# Editing a minibinder against CheY

The target is the chemotaxis protein CheY from Blastopirellula, a member of the response regulator family of bacterial signalling proteins.

Target sequence: MTTANNESFAGTPVRPMRFLVIDDDRITRAILAEMLTPFGECDEAADADTGLRMILGANDDHKRYDVAFVDMIMPGSGGKDLLRALRSAEDEMGLAGSDGTKVVMITASRDSRSCVQAFMLGCESYVTKPFTSEQIESKLREIGTLAMA

Starting minibinder, 74 residues: MEVEFGPIEPLPGGDRVVARFDLDGEPVRVTVLRRGDDMAVEGESPAIDRLSPEDRDRLFEALRKAARYVMAQQ

Here is the predicted structure of the unmutated complex.
């Protein structure tokens, strides 16, 4: 496992980022939350409705999540259903476009059509299971949440 | 929205791909170009012209991200 860079980017004080992991699989959720520990605080939700409520609540409290990791397939409402509802709620709140919560979809599938649909619904990026700490760190850099390499 | 990307065509310093989709029941065709790290959406259609500037920006950003994803899969 690659250790995070000893230098905080720009030498700034450590202000932990805020993450939310939304996945019905307890084991996958715990593993991802642990991988995110070097980069900030991570909350967890076991279903889409709870996750959505947490994101919208965080917006109201001015303690927004920097990234929500959302499993594509969950019982009941799936990740794309959550994303659709989130973007609709954000539009009503005036958080259009880049001002909304960054969503990274988690999937076991490499179906490009499903991934394209998630992007058209407004996700930021994608991660395929199984994933490693290095892949998660690389994704955070790619979407501009971590300091650049 | 269902977006279909055609074949990825190489360019000097990048790639391009055509995206096809229905917008409010009207077929739309745009080109997404990658030059280095930059992505641009080019194309005109009456359906796009009827979008608010905010909705157009969201559509184009989504198309750039989706195109970047499919270009990376090849």
């Amino acid at each position: 496992m690659t250790t995070a860079n000893n230098e905080s980017f720009a030498g700034t004080p450590v202000r932990p980022m805020r993450f939310l992991v939304i996945d019905d699989d307890r084991i996958t959720r715990a593993i991802l939350a642990e991988m995110l520990t070097p980069f900030g605080e991570c909350d967890e939700a076991a279903d889409a409705d709870t996750g959505l409520r947490m994101i919208l609540g965080a917006n109201d409290d001015h303690k927004r999540y920097d990234v929500a990791f959302v499993d594509m397939i969950m019982p009941g409402s799936g990740g794309k259903d959550l994303l659709r509802a989130l973007r609709s709620a954000e539009d009503e709140m005036g958080l259009a476009g880049s001002d909304g919560t960054k969503v990274v979809m988690i999937t076991a599938s490499r179906d490009s059509r499903s991934c394209v649909q998630a992007f058209m619904l407004g996700c930021e990026s994608y991660v395929t299971k199984p994933f490693t700490s290095e892949q998660i760190e690389s994704k955070l850099r790619e979407i501009g949440t971590l300091a650049m390499a | 929205m269902e977006v279909e990307f055609g074949p990825i065509e190489p360019l000097p310093g990048g790639d391009r791909v055509v995206a096809r989709f229905d917008l409010d029941g009207e077929p739309v065709r745009v080109t997404v170009l990658r030059r280095g790290d930059d992505m641009a959406v080019e194309g005109e259609s009456p359906a796009i012209d009827r979008l608010s500037p905010e909705d157009r920006d969201r559509l184009f950003e989504a198309l750039r991200k989706a195109a970047r994803y499919v270009m990376a899969q090849q």

The site centres on a target helix that displays the hydrophobic side chains of C115, V116, F119 and M120, with polar S112 at one end and acidic E124 just past the other. The binder meets it with its first strand (V3 and F5) and its second helix (A62, L63, K65, A66 and Y69).

Each round makes one edit to the binder and compares the result with the baseline, the best design so far. All structures and changes in binding here are computed, not measured.

## Round 1: Y to Q at position 69

Binder Y69, on the second helix, rests against the target's S112, C115 and F119. With glutamine there, predicted binding strength is far lower than for the baseline.

The variant has no reliable docked arrangement. Losing a broad aromatic surface is a plausible cause.

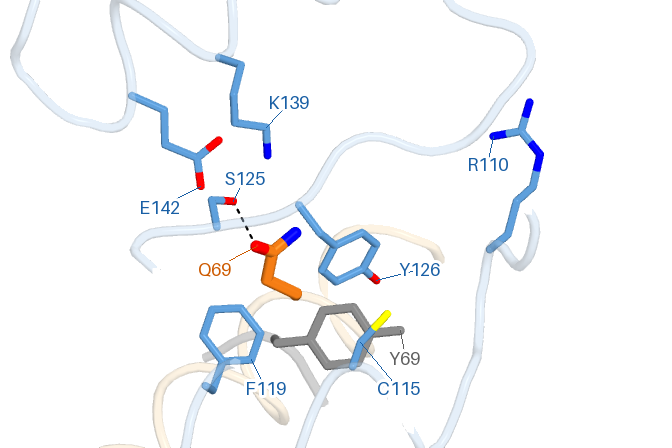
Y to Q at position 69 near target C115, F119 and Y126, with the old side chain gray, the new one orange and target residues blue. Each close-up shows one of several predicted models, with close polar atoms joined by dashes; the discussion ignores those that don't recur across predictions.

## Round 2: M to L at position 1

M1, at the binder's tip, only grazes target Q117 and M120. With leucine, predicted affinity is diminished versus the baseline.

L1 still brushes Q117 but no longer reaches M120. Methionine's length may help, though such faint contacts explain little.

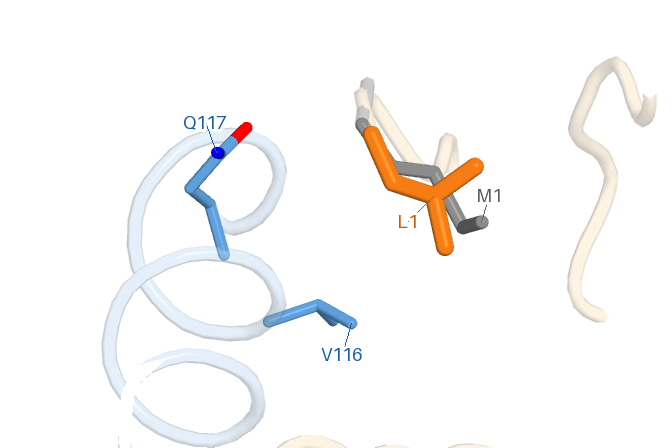
M to L at position 1 near target V116 and Q117, with the old binder overlaid on the new pose.

## Round 3: K to M at position 65

Binder K65 lies against target F119 and forms a salt bridge with target E124. Relative to the baseline, methionine makes the modelled interaction weaker.

M65 keeps the F119 contact but has no charge to pair with E124. The binder shifts: its F5 and P7 gain contacts, while its V3 and L63 leave target M120 and its Y69 leaves target S112. Lysine probably suits this spot by offering both a greasy stem and a charged tip.

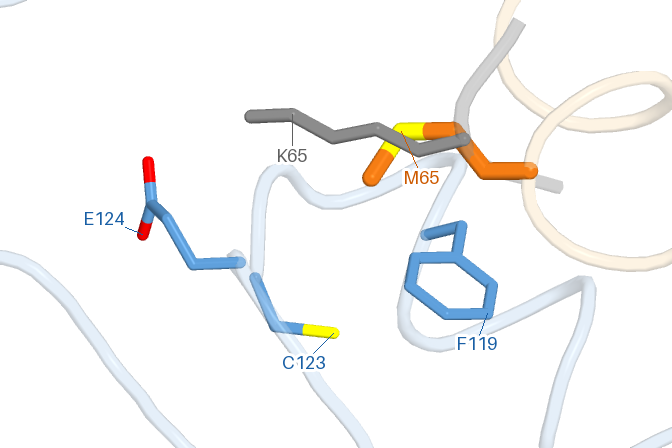
K to M at position 65, with target F119, C123 and E124.

## Round 4: R to E at position 58

R58, on the binder's second helix, lightly brushes target D91 and A96. Predicted binding under this charge reversal is severely impaired.

No dependable pose emerges. Glutamate might be repelled by D91, or arginine's hydrogen-bond donors may be missed, but the contacts cannot settle this.

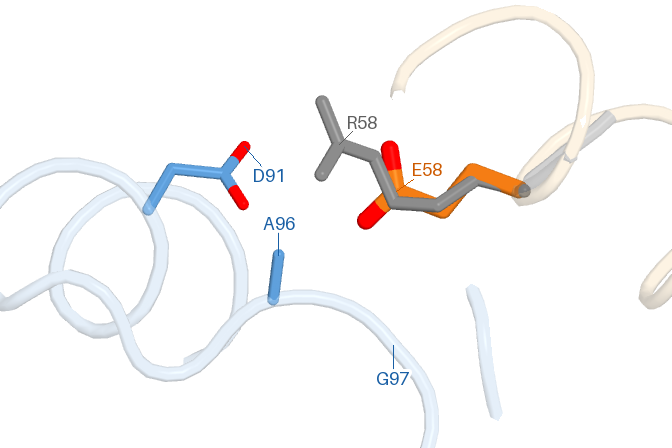
R to E at position 58, overlaid on the baseline pose near target D91, A96 and G97.

## Round 5: D to E at position 55

Binder D55 sits on the second helix without any lasting target contact. Glutamate is predicted to preserve affinity.

E55 stays clear of the target too, and the charge is the same, which likely explains the tie. The starting design remains the baseline.

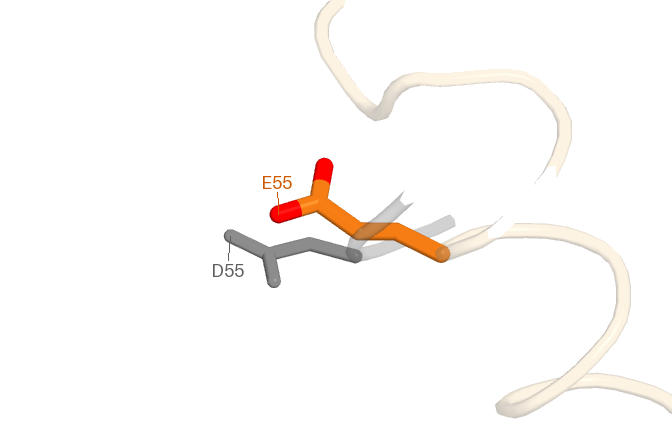
D to E at position 55, with no target residue close enough to draw.

## Round 6: V to L at position 3

V3, on the binder's first strand, leans on target M120. Computed binding strength is higher with leucine, and this variant becomes the baseline.

L3 still touches M120, but the pose shifts. Binder F5 now reaches M120 too, P7 meets target R113, and I8 makes a backbone hydrogen bond to target S112. In exchange, binder L63 leaves M120, Y69 leaves S112, and K65 loses its salt bridge. The longer side chain seems to reseat the binder so that its strand and the following loop engage more fully.

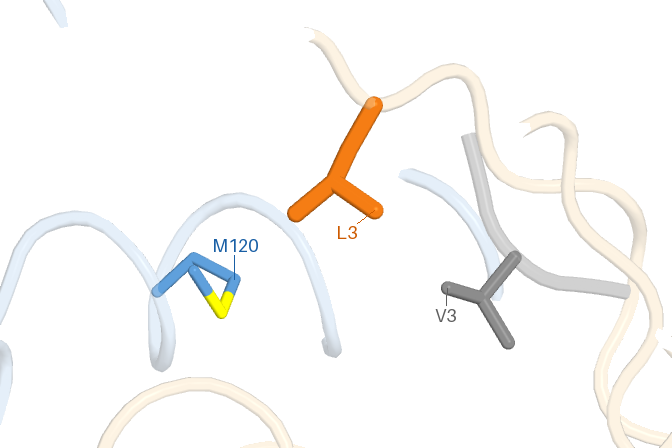
V to L at position 3 beside target M120, with the old binder overlaid on the new pose.

## Round 7: Y to W at position 69

In the shifted pose, binder Y69 contacts target C115 and Y126 and hydrogen bonds to T128. Tryptophan makes the predicted interaction stronger, so it joins L3 in the baseline.

W69 spreads across target R110, S112, C115, Y126 and T128, and hydrogen bonds to the backbone of Y126. The salt bridge from binder K65 to target E124 also returns. Together with the glutamine result, this suggests that the site rewards a large, flat ring, and that a hydrogen-bond donor alone is not enough.

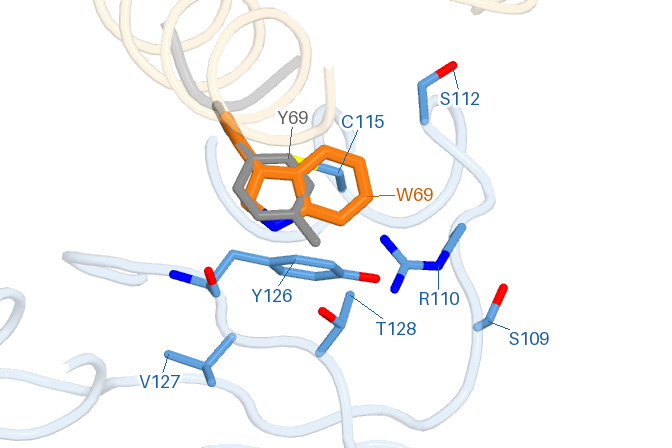
Y to W at position 69, with target R110, S112, C115, Y126 and T128.

## Round 8: R to A at position 68

Binder R68 neighbours the tryptophan but has no persistent contact with the target. With alanine, predicted binding is preserved, and the baseline stands.

A68 makes no steady contact either, so the long side chain appears dispensable. Elsewhere, binder I8 gains target V116 while binder A66 loses target F119.

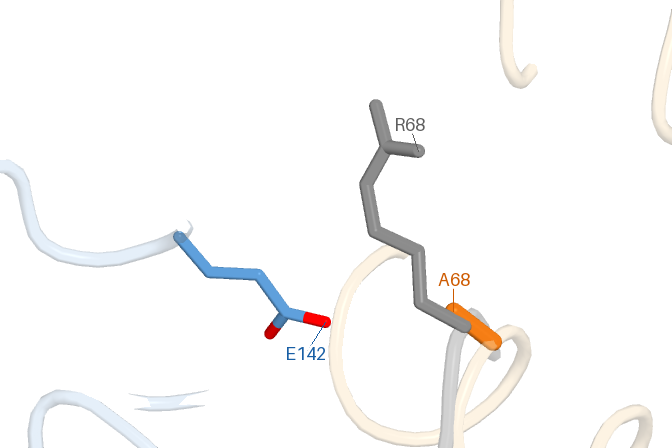
R to A at position 68, with target E142.

## Round 9: F to M at position 5

F5, on the binder's first strand, covers target V116 and M120. Methionine is predicted to reduce affinity sharply.

M5 touches target R113 and V116 instead. Binder M1 picks up M120, but L3 loses it, and the K65 salt bridge breaks. The rigid ring probably holds the strand against the target helix in a way that a flexible chain cannot.

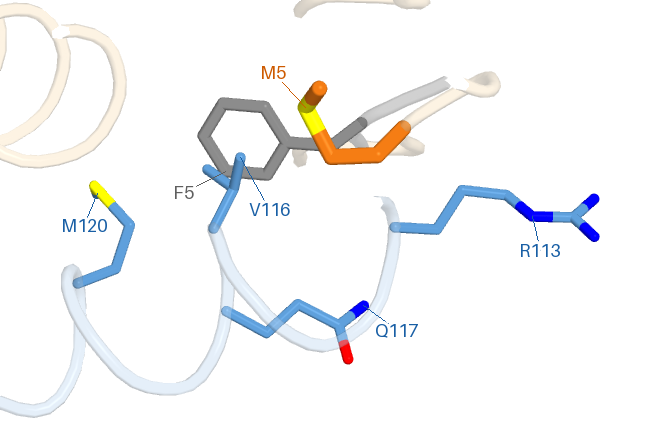
F to M at position 5, with target R113, V116, Q117 and M120.

## Round 10: R to F at position 58

Binder R58 now lies against target M120 and hydrogen bonds to its backbone. Modelled binding strength with phenylalanine is lower than for the baseline.

F58 keeps the packing but cannot make the hydrogen bond, and binder Q73 loses its own bond to target R110. Both replacements tried here remove a positively charged donor, which may be what the position needs.

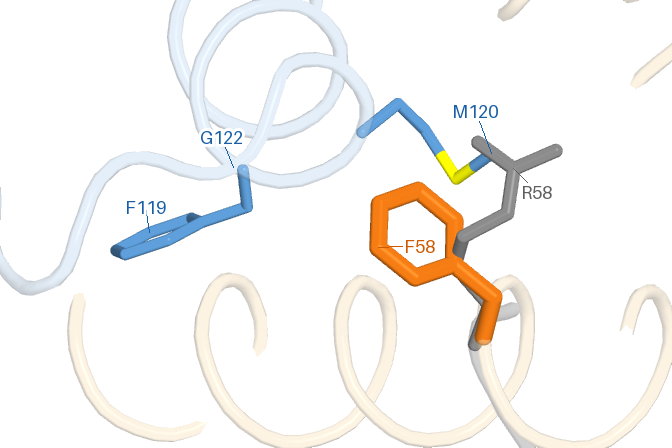
R to F at position 58, with target F119, M120 and G122.

## Round 11: A to F at position 66

A66, on the binder's second helix, nestles against target V116 and F119. With phenylalanine, computed affinity is greatly diminished versus the baseline.

F66 keeps both partners and adds target S112 and C115. Binder I8 gains V116 and W69 gains F119, but W69 loses S112 and P7 loses target R113. The ring likely crowds a close-fitting spot: touching more residues need not mean fitting better.

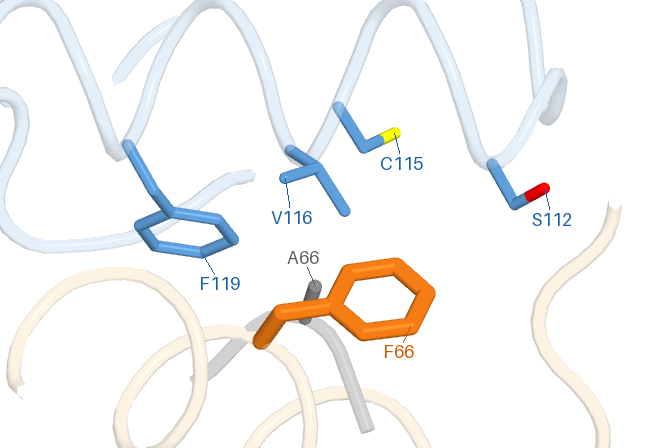
A to F at position 66, with target S112, C115, V116 and F119.

## Round 12: L to P at position 59

Binder L59, also on the second helix, touches target M120. Proline makes the predicted interaction neither stronger nor weaker, and is not carried forward.

P59 still meets M120, although binder K65 loses its salt bridge and W69 slips off target S112. Proline usually strains a helix, and the contacts do not explain why it is tolerated here.

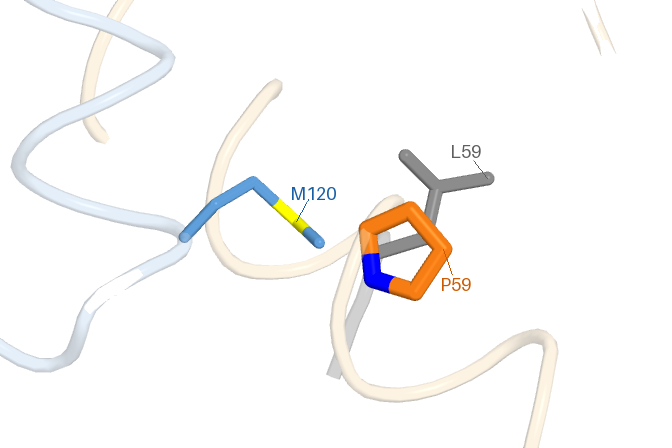
L to P at position 59, beside target M120.

## Round 13: G to Q at position 6

G6, in the loop after the binder's first strand, only skims target R113. Modelled binding with glutamine is preserved, and the baseline is unchanged.

Q6 skims R113 just as lightly, so the added side chain apparently finds little to do.

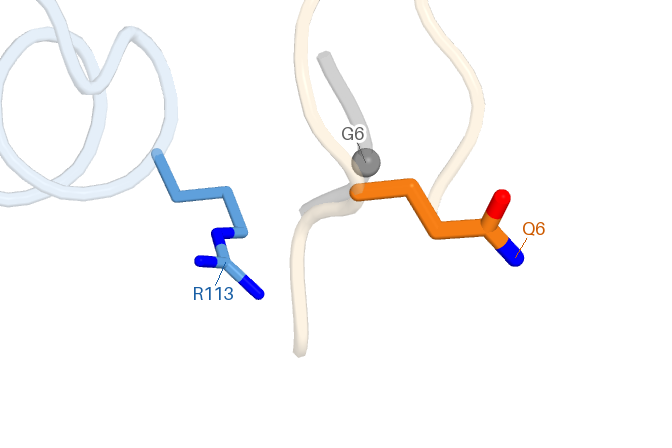
G to Q at position 6, near target R113.

## Round 14: I to R at position 8

Binder I8, in the same loop, presses on target S112 and makes a backbone hydrogen bond to it. Arginine is predicted to reduce affinity greatly.

The variant cannot be placed on the target with confidence. A backbone bond could in principle survive this swap, so isoleucine's shape may be what positions the loop.

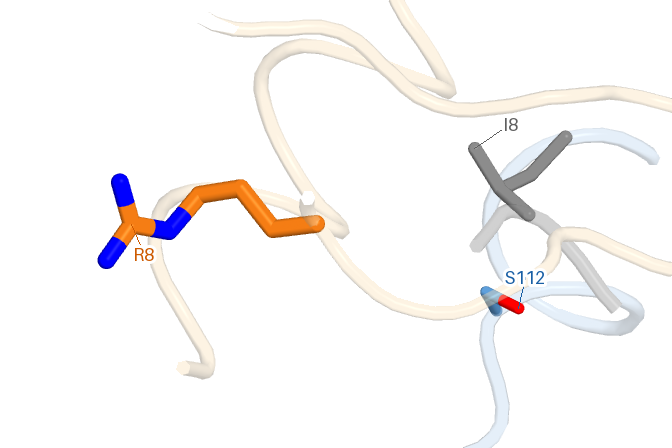
I to R at position 8, overlaid on the baseline pose beside target S112.

## Round 15: A to M at position 66

This edit puts a long, flexible side chain where binder A66 meets target V116 and F119. Predicted binding strength is lower than for the baseline.

M66 touches target C115 and V116. Binder P7 loses target R113, I8 loses its hydrogen bond, and K65 loses its salt bridge. Crowding again seems likely, with methionine perhaps bending aside more easily than phenylalanine.

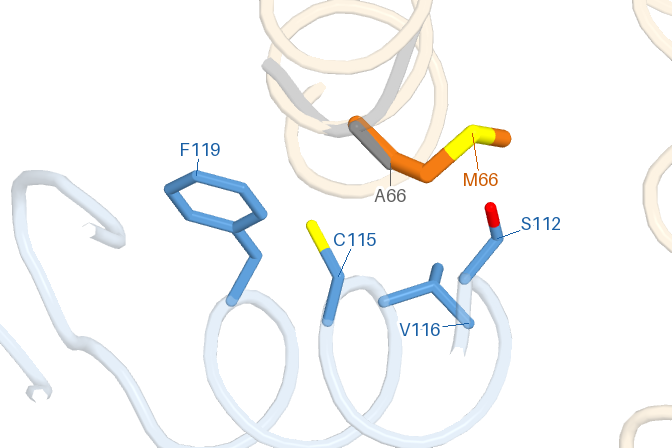
A to M at position 66, with target S112, C115, V116 and F119.

## Round 16: I to V at position 8

Valine trims a single carbon from binder I8, the loop residue that holds target S112. With this edit, predicted affinity falls far below the baseline.

Again no trustworthy pose appears. Since both a long charged residue and a smaller hydrophobic one fare badly, the loop may need isoleucine's particular fit, though the contacts do not explain so large a drop.

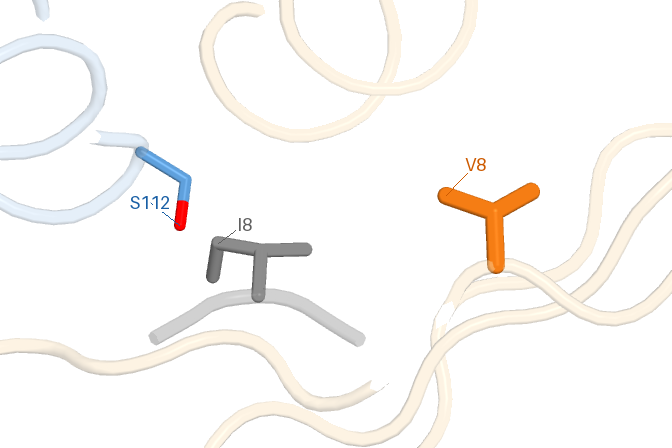
I to V at position 8, overlaid on the baseline pose beside target S112.

## Round 17: L to W at position 63

L63, on the binder's second helix, makes only glancing contact with target V116. Relative to the baseline, tryptophan makes the computed interaction weaker.

W63 still only grazes V116, while binder F5 gains target Q117 and W69 loses target S112. The extra bulk may disturb its neighbours without adding useful contact of its own.

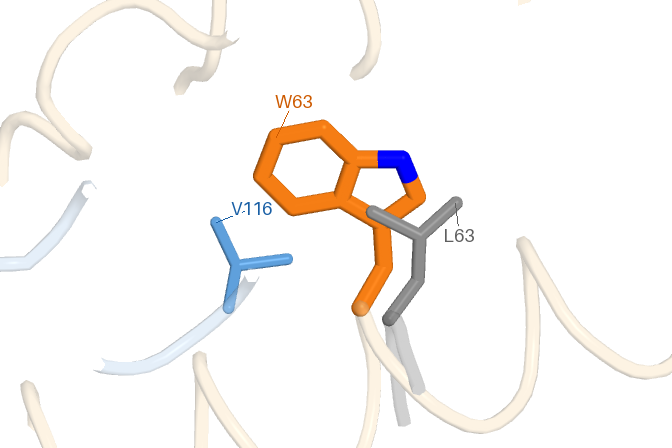
L to W at position 63, near target V116.

## What this target wants

The best design carries two edits, V to L at position 3 and Y to W at position 69. It is predicted to bind far better than the starting design, with a confidently modelled interface.

Final sequence: MELEFGPIEPLPGGDRVVARFDLDGEPVRVTVLRRGDDMAVEGESPAIDRLSPEDRDRLFEALRKAARWVMAQQ

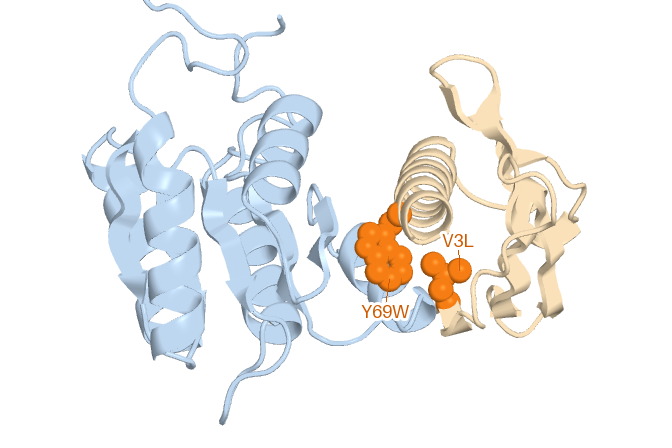
The final complex, with the target pale blue, the binder pale orange, and the edited side chains L3 and W69 as orange spheres.

The predictions favor hydrophobic cover over the target's V116, F119 and M120. The binder's strand supplies leucine at position 3 and an aromatic ring at 5, while its helix brings L59, A62 and A66 close in. Position 66 does best kept small. Position 69 favors tryptophan, which spans target C115 and Y126 and bonds to the latter's backbone.

Polar contacts border this patch. The models favor binder R58 for the backbone of target M120, K65 for target E124, and I8 for the loop's hold on target S112. Binder P7 and Q73 also meet target R113 and R110, respectively, though neither is tested by an edit.

The edits tried at binder positions 6, 55, 59 and 68 make little predicted difference. What the predictions discourage is adding bulk at 63 or 66, removing the rings at 5 or 69, giving up the positive charges at 58 or 65, and assuming that a conservative swap at 1 or 8 is harmless.